Side-chain edits to a minibinder for a Frankiaceae helicase

Target, a Frankiaceae helicase or possibly one domain of it: MNNEPQIAAADRARRRERLEHSVQQLSDAQVQADEDEFRLGLAALREFSHNHGHTRVPDGQLDPSGFPLATWVAGQRVAHLEDRLPPARRSALERIPGWQWEPATQR

Starting minibinder, 83 residues: SEREADDRLQRAIREQYARPVEAAERAARILRAHLEAVAASGGGGIDPDVLRRMERQYRARLESKQRAIARLEQEMRELRELP

Predicted structure:
């Protein structure tokens, strides 16, 4: 006795479930990577602020470990401007001494 | 209902492109540009091997995500072709 329509429907459901799981795994991995990168960027910015007394990171500046601090900082400012920055991240950055959301082009 | 579920899944896959893939691609390009500038100036400051490792890591992450999204899109097309 062949239940081919029911077998096909079950196969489709299994394929959808695996696909849904894969999408969720990709999303979770990206969230974790974003959180890890934020922690690294915040630590690098904190050290820069401590060493220089301000947060005007020069274009192309890397911290000693090679983290692309200038690019990362620019990304945070853009996210804030676009209202995409989570409040916890906004608060963490605002606690860095010398932090400015819109740094003056020159003093 | 099946159409609605498929549509939701397709949107979720599309949203993977809208997450900060462009920001990560920009960071990789900028890091590689820094590596080239350090090499052209004869070094100084940051170890070129550290920069090369960082660039490779960012690029590998970008490529891995791009491949994962492309695979999900292919699987979504195959799913829609099923009865």
């Amino acid at each position: 006795m062949n239940n081919e329509p029911q077998i096909a429907a079950a196969d489709r459901a299994r394929r959808r479930e695996r696909l849904e799981h894969s999408v969720q795994q990709l999303s979770d991995a990206q969230v974790q990577a974003d959180e890890d990168e934020f922690r690294l960027g915040l630590a690098a910015l904190r050290e820069f602020s401590h060493n220089h007394g301000h947060t005007r990171v020069p274009d192309g500046q890397l911290d000693p470990s090679g983290f692309p601090l200038a690019t990362w900082v620019a990304g945070q400012r853009v996210a804030h401007l676009e209202d995409r920055l989570p409040p916890a991240r906004r608060s963490a950055l605002e606690r860095i001494p010398g932090w400015q959301w819109e740094p003056a082009t020159q003093r | 209902s099946e159409r609605e579920a498929d549509d939701r899944l397709q949107r979720a896959i599309r949203e993977q492109y809208a997450r900060p893939v462009e920001a990560a691609e920009r960071a990789a390009r900028i890091l590689r540009a820094h590596l080239e500038a350090v090499a052209a100036s004869g070094g100084g400051g940051i170890d070129p091997d550290v920069l090369r490792r960082m660039e490779r890591q960012y690029r590998a992450r970008l490529e891995s995500k791009q491949r994962a999204i492309a695979r999900l899109e292919q699987e979504m097309r195959e799913l829609r072709e099923l009865p």

The two binder helices lay along an extended site. At one end, target R12 and R16 formed salt bridges with binder E2 and D6. Next came a hydrophobic strip of target L19, V23 and L26, then polar Q30 and E37, and finally the region around L62 and T71.

All structures and outcomes here reflect how a prediction model saw the complex, and none was measured. Each trial edited the best binder so far, called the parent sequence.

1. Q16H with M76V was far inferior by the score. Binder Q16 had rested against target L26, while M76 only grazed target L19. The variant could not be placed reliably, so there were no new contacts to explain the loss.

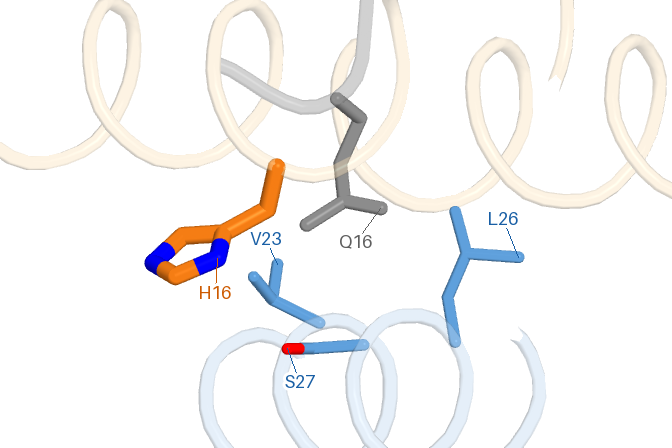
Q16H overlaid on the parent pose near target V23, L26 and S27, with the old side chain gray, the new one orange and target residues blue. Only one of the repeated predictions is pictured each time, with dashes for its possible hydrogen bonds; the text goes by what most predictions agree on, which may be fewer bonds.

2. Computed binding went down sharply with L72Y and E78H. Binder L72 had sat against target L19 and V23, whereas E78 hardly reached target R15. No trustworthy pose emerged. Tyrosine may have been too bulky for the hydrophobic strip, although that edit was not tested alone.

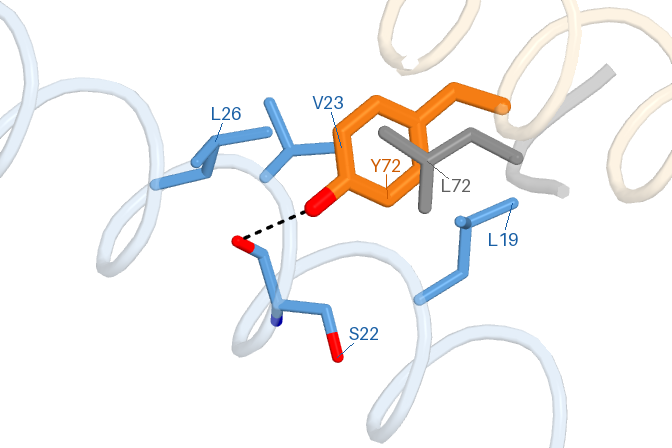
L72Y beside target L19, S22, V23 and L26.

3. E2L and Y58H underperformed badly in silico. Binder E2 had paired with target R12 and R16, and Y58 had brushed target E37. Leucine can offer arginine neither a charge nor a side-chain hydrogen bond, which may be why the binder's placement became uncertain.

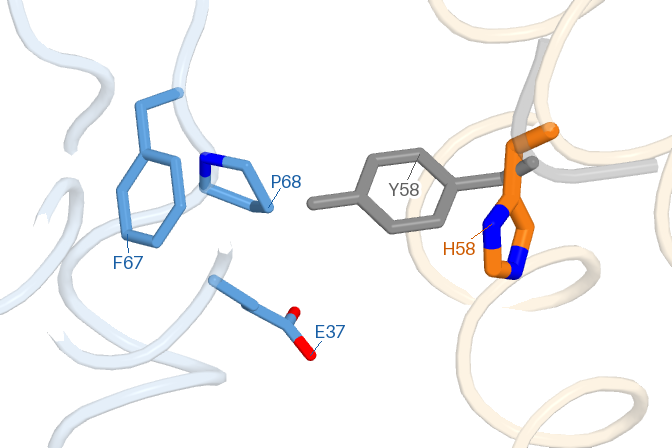
Y58H overlaid on the parent pose, with target E37, F67 and P68.

4. With K65Y and L79F, predicted binding was greatly reduced. Binder K65 had lain against target L26 and hydrogen-bonded to Q30, while binder L79 leaned on target R12 and R16. Rigid rings may have fitted poorly in place of these aliphatic chains, but there was no dependable structure to check.

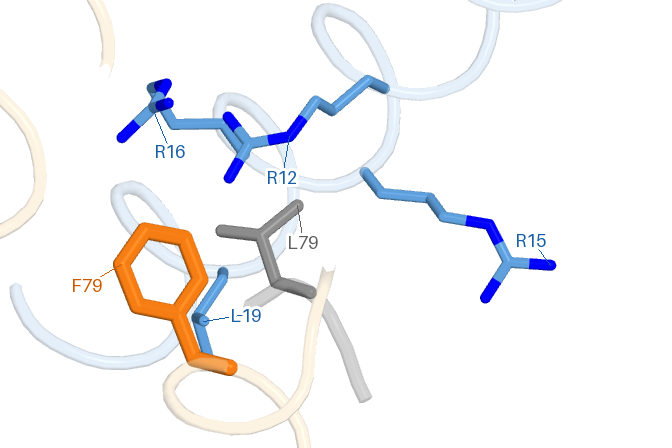
L79F superimposed on the parent pose, near target R12, R15, R16 and L19.

5. I46H and V50T left predicted binding essentially unchanged, and were not kept. I46, in the binder's loop, had contacted target L62, and V50 had skimmed target S65 and G66. The pose moved and neither new residue held a steady contact, suggesting that the old ones had contributed little.

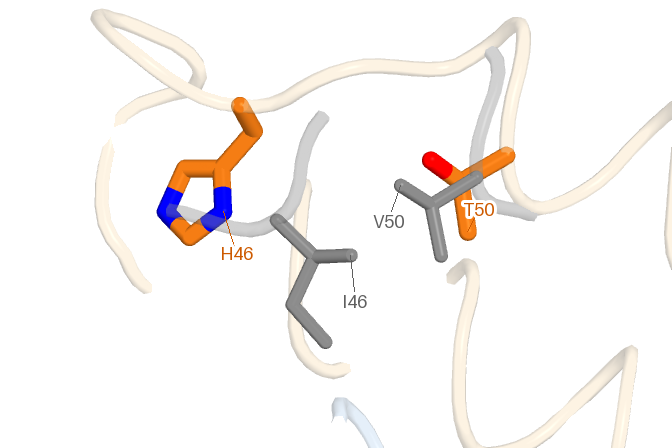
I46H and V50T, with the old binder overlaid on the new pose and no target residue near enough to draw.

6. The pair L9F and R19Y proved far inferior by the score. Binder L9 had nestled against target L19 and E20, while R19 made only glancing contact with target S27, Q30 and V31. The model settled on no convincing arrangement. Crowding at position 9 was one plausible cause.

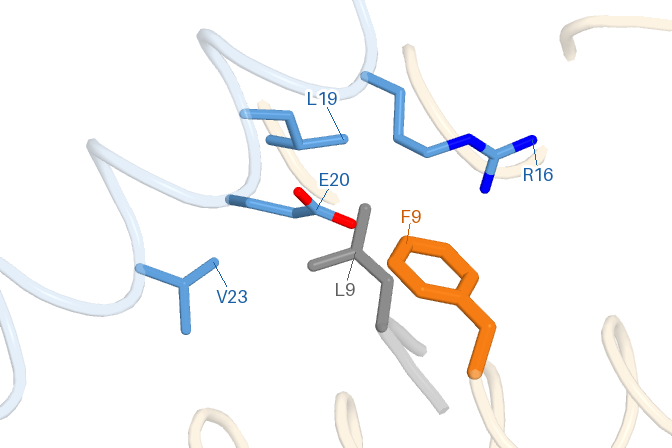
L9F placed on the parent pose among target R16, L19, E20 and V23.

7. P20Y with R71K outperformed the parent sequence in silico, and both edits were carried forward. Binder P20 had just reached target Q30, R71 had no stable partner, and neither replacement made a lasting contact. Instead, the pose shifted: binder R19 met target Q30, binder R26 formed a salt bridge with target E37, and binder H34 reached target L62. Proline disrupts helical hydrogen bonding, so removing it from the first helix may have helped indirectly.

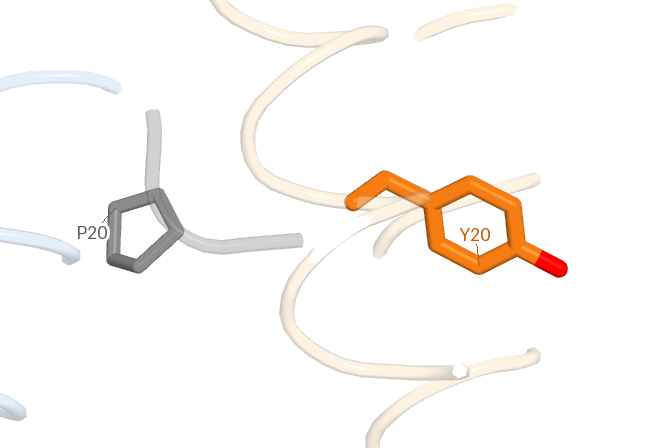
P20Y, with the old binder superimposed on the new pose and no target residue within drawing range.

8. L79T and P83N sent computed binding steeply down, leaving no reliable pose. Binder L79 had packed against target R12, R15 and R16, with a backbone hydrogen bond to R12, which binder P83 scarcely touched. Threonine is shorter than leucine and less suited to a helix, so it may have loosened this end.

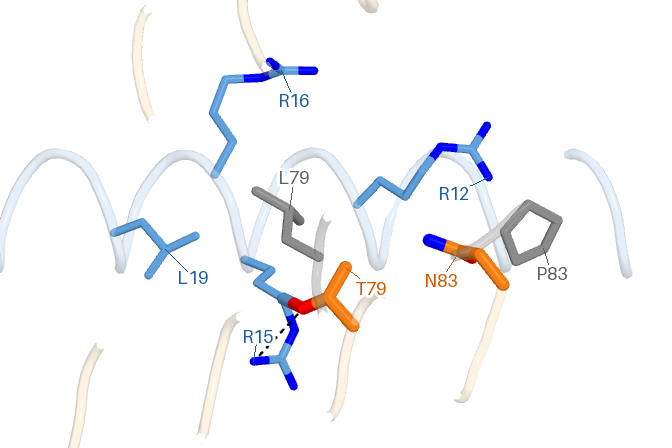
L79T and P83N alongside target R12, R15, R16 and L19.

9. Predicted binding was heavily reduced by E2L with Q16M. In the parent sequence, binder E2 bridged to target R12 and R16, and binder Q16 contacted target L26. The variant's contacts could not be trusted. A second loss involving E2L pointed toward a need for polarity there, though Q16 had now also been changed in two losing pairs.

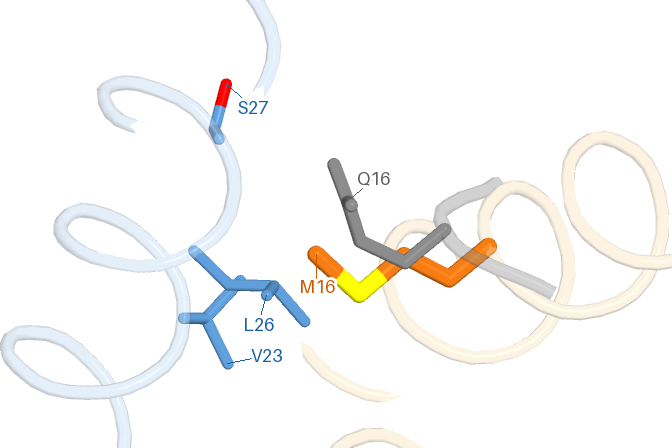
Q16M overlaid on the parent pose beside target V23, L26 and S27.

10. E75Q and L79W underperformed by a wide margin in silico. Binder E75 had rested on target L19, and L79 on target R12, R15 and R16. The new complex was too uncertain to interpret. Phenylalanine, threonine and tryptophan at 79 had now all accompanied large losses, suggesting a preference for leucine's shape, although each came with another edit.

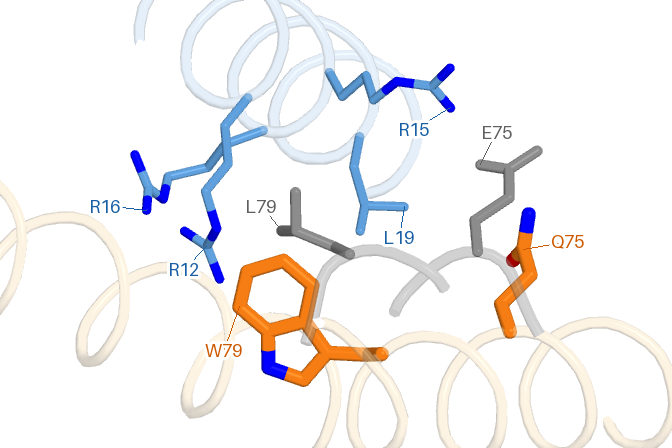
L79W and E75Q set on the parent pose, with target R12, R15, R16 and L19.

11. With D6N and E75L, computed binding went up substantially, and the variant became the parent sequence. Binder N6 kept a hydrogen bond to target R16 in place of D6's salt bridges. Binder L75 covered target S22 as well as L19, plausibly because leucine suited the hydrophobic strip better than a charged glutamate. The pose also shifted, letting binder Y20 pack against target L26 and Q30 and hydrogen-bond to the L26 backbone. Binder L9, Q16 and R19 lost contact with target V23, L26 and Q30, respectively. Neither edit could be credited alone.

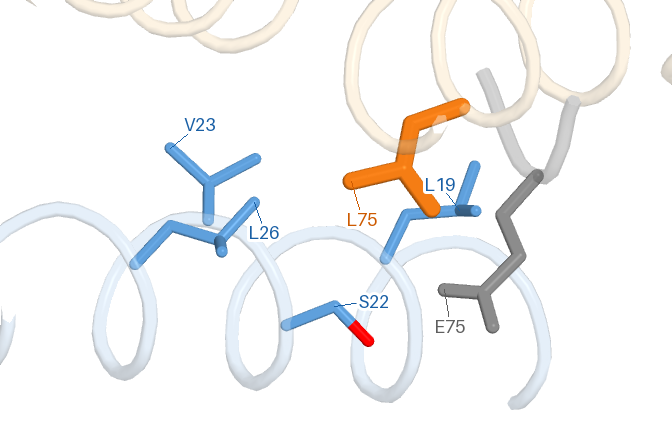
E75L near target L19, S22, V23 and L26, with the old binder laid over the new pose.

12. R26N plus I30S was inferior by the score. Binder R26 had by now formed a salt bridge with target D34, whereas N26 found no steady partner. Binder I30 had covered target P68 and W72, but S30 reached only P68. Nearby, binder A33 and H34 also lost contacts. A new one between binder M54 and target G66 apparently did not make up for the missing charge pair and hydrophobic surface.

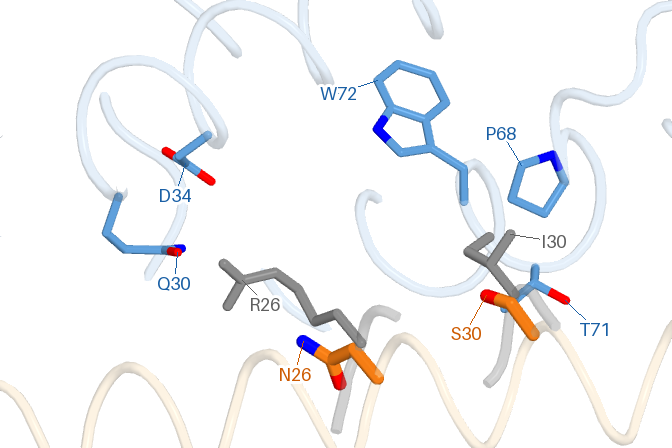
I30S and R26N with target Q30, D34, P68, T71 and W72.

13. R29K and Y58L improved predicted binding, and both joined the parent sequence. Binder K29 settled against target T71, which R29 had only grazed. Binder L58 retained Y58's contact with target P68 but gave up F67. Elsewhere, binder I30 gained target T71 and binder M54 gained target S65 and G66, while binder K65 lost its hydrogen bond to target Q30. The smaller side chains may have let the helices sit closer around the target loop.

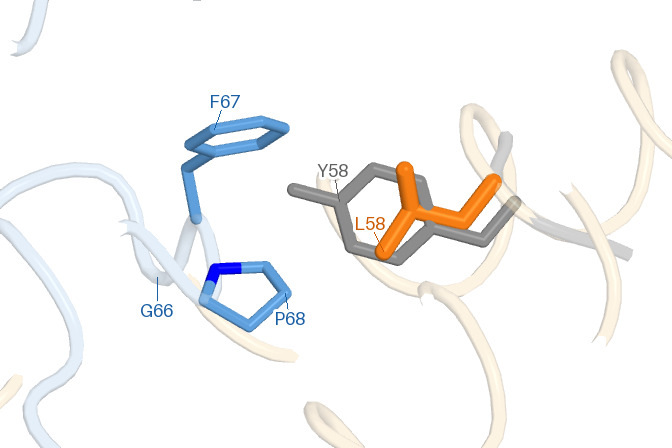
Y58L next to target G66, F67 and P68.

14. Computed binding went far down for L9Y with K29R. Binder Y9 lay against target R16 instead of L19 and E20, and R29 did not hold target T71. In the shifted pose, binder Y20 and H34 gained contacts, but binder E2, N6 and I13 lost their links to target R12, R16 and V23, respectively. Together with L9F, this suggested that position 9 had little room for a ring.

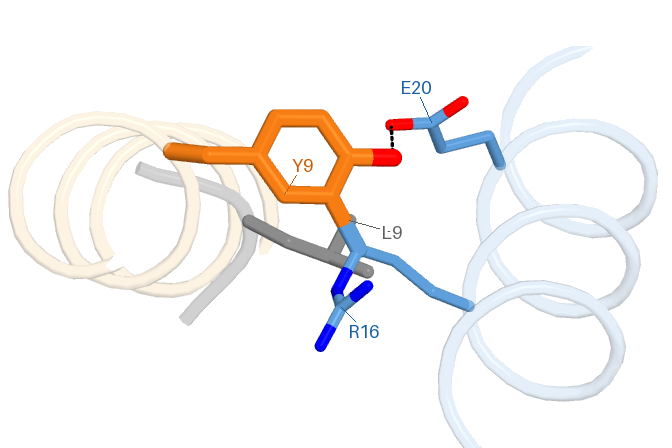
L9Y by target R16 and E20, with the old binder overlaid on the new pose.

15. I13A and E78Q were about level with the parent sequence by the score, and were not adopted. Binder A13 kept only a trace of I13's contact with target V23, while Q78 lay on target L19 as E78 had. Binder L9 picked up target V23, perhaps compensating, and binder L82 moved from target R15 to R12 and R16.

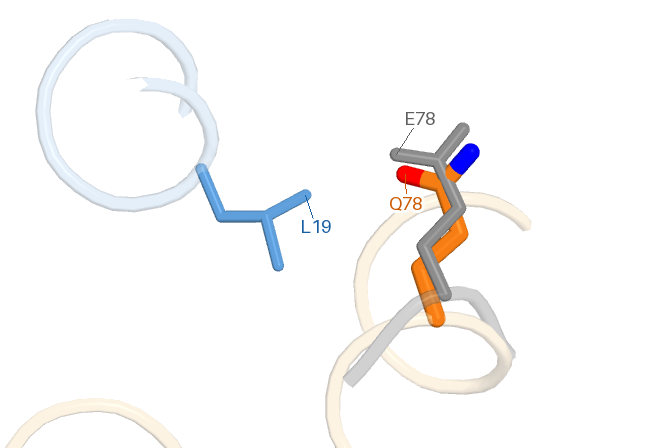
E78Q against target L19.

16. E2Q with A37F made no appreciable difference to computed binding, so the parent sequence stayed. Binder Q2 replaced the salt bridges with a hydrogen bond to target R12. Binder F37 extended A37's contact with target L62 to G60 and Q61. Binder L82 gained target R16, and binder I46 lost target P64. A neutral polar residue may have sufficed at position 2, or the two edits may have offset each other.

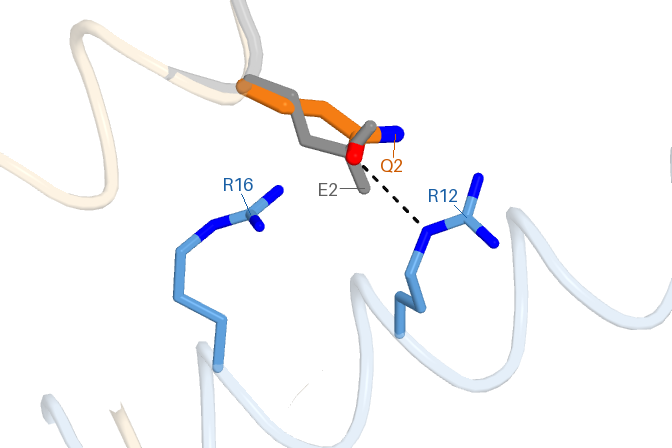
E2Q facing target R12 and R16.

The best design came from trial 13 and carried D6N, P20Y, R29K, Y58L, R71K and E75L. It was far superior to the start by the score, with a confidently predicted interface.

Final sequence: SEREANDRLQRAIREQYARYVEAAERAAKILRAHLEAVAASGGGGIDPDVLRRMERQLRARLESKQRAIAKLEQLMRELRELP

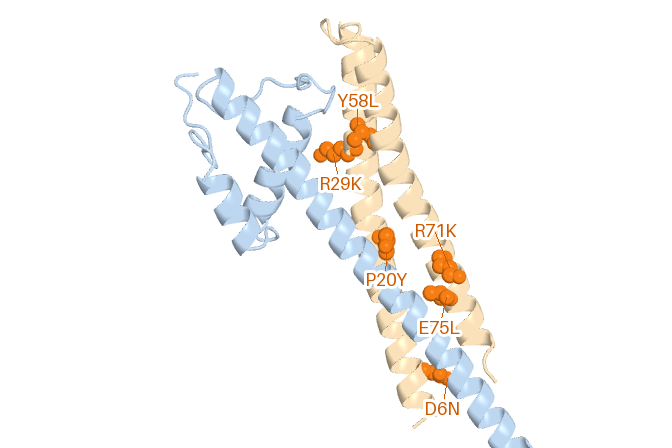
The final complex, with the target pale blue, the binder pale orange and side chains that differ from the start as orange spheres.

Along the target's L19, V23 and L26 strip, the predictions favored aliphatic side chains, with leucine at binder positions 9, 72, 75 and 79. Beside it, they favored tyrosine over proline at binder 20, where it came to combine packing with hydrogen bonds to the backbone of target L26 and Q30. Target R12 and R16 were best served by polar partners, binder E2 and N6, which did not both need to be acidic. Target D34 and E37 paired with the basic binder residues R26 and K65. Around target S65 to W72, the favored surface combined hydrophobic I30, M54 and L58 on the binder with K29, A33 and H34.

The changes to avoid appeared to be aromatic rings at binder 9, 72 or 79, threonine at 79, leucine at 2, and short polar residues at 26 and 30 together. Because every edit came in a pair, these preferences for single positions remained inferences.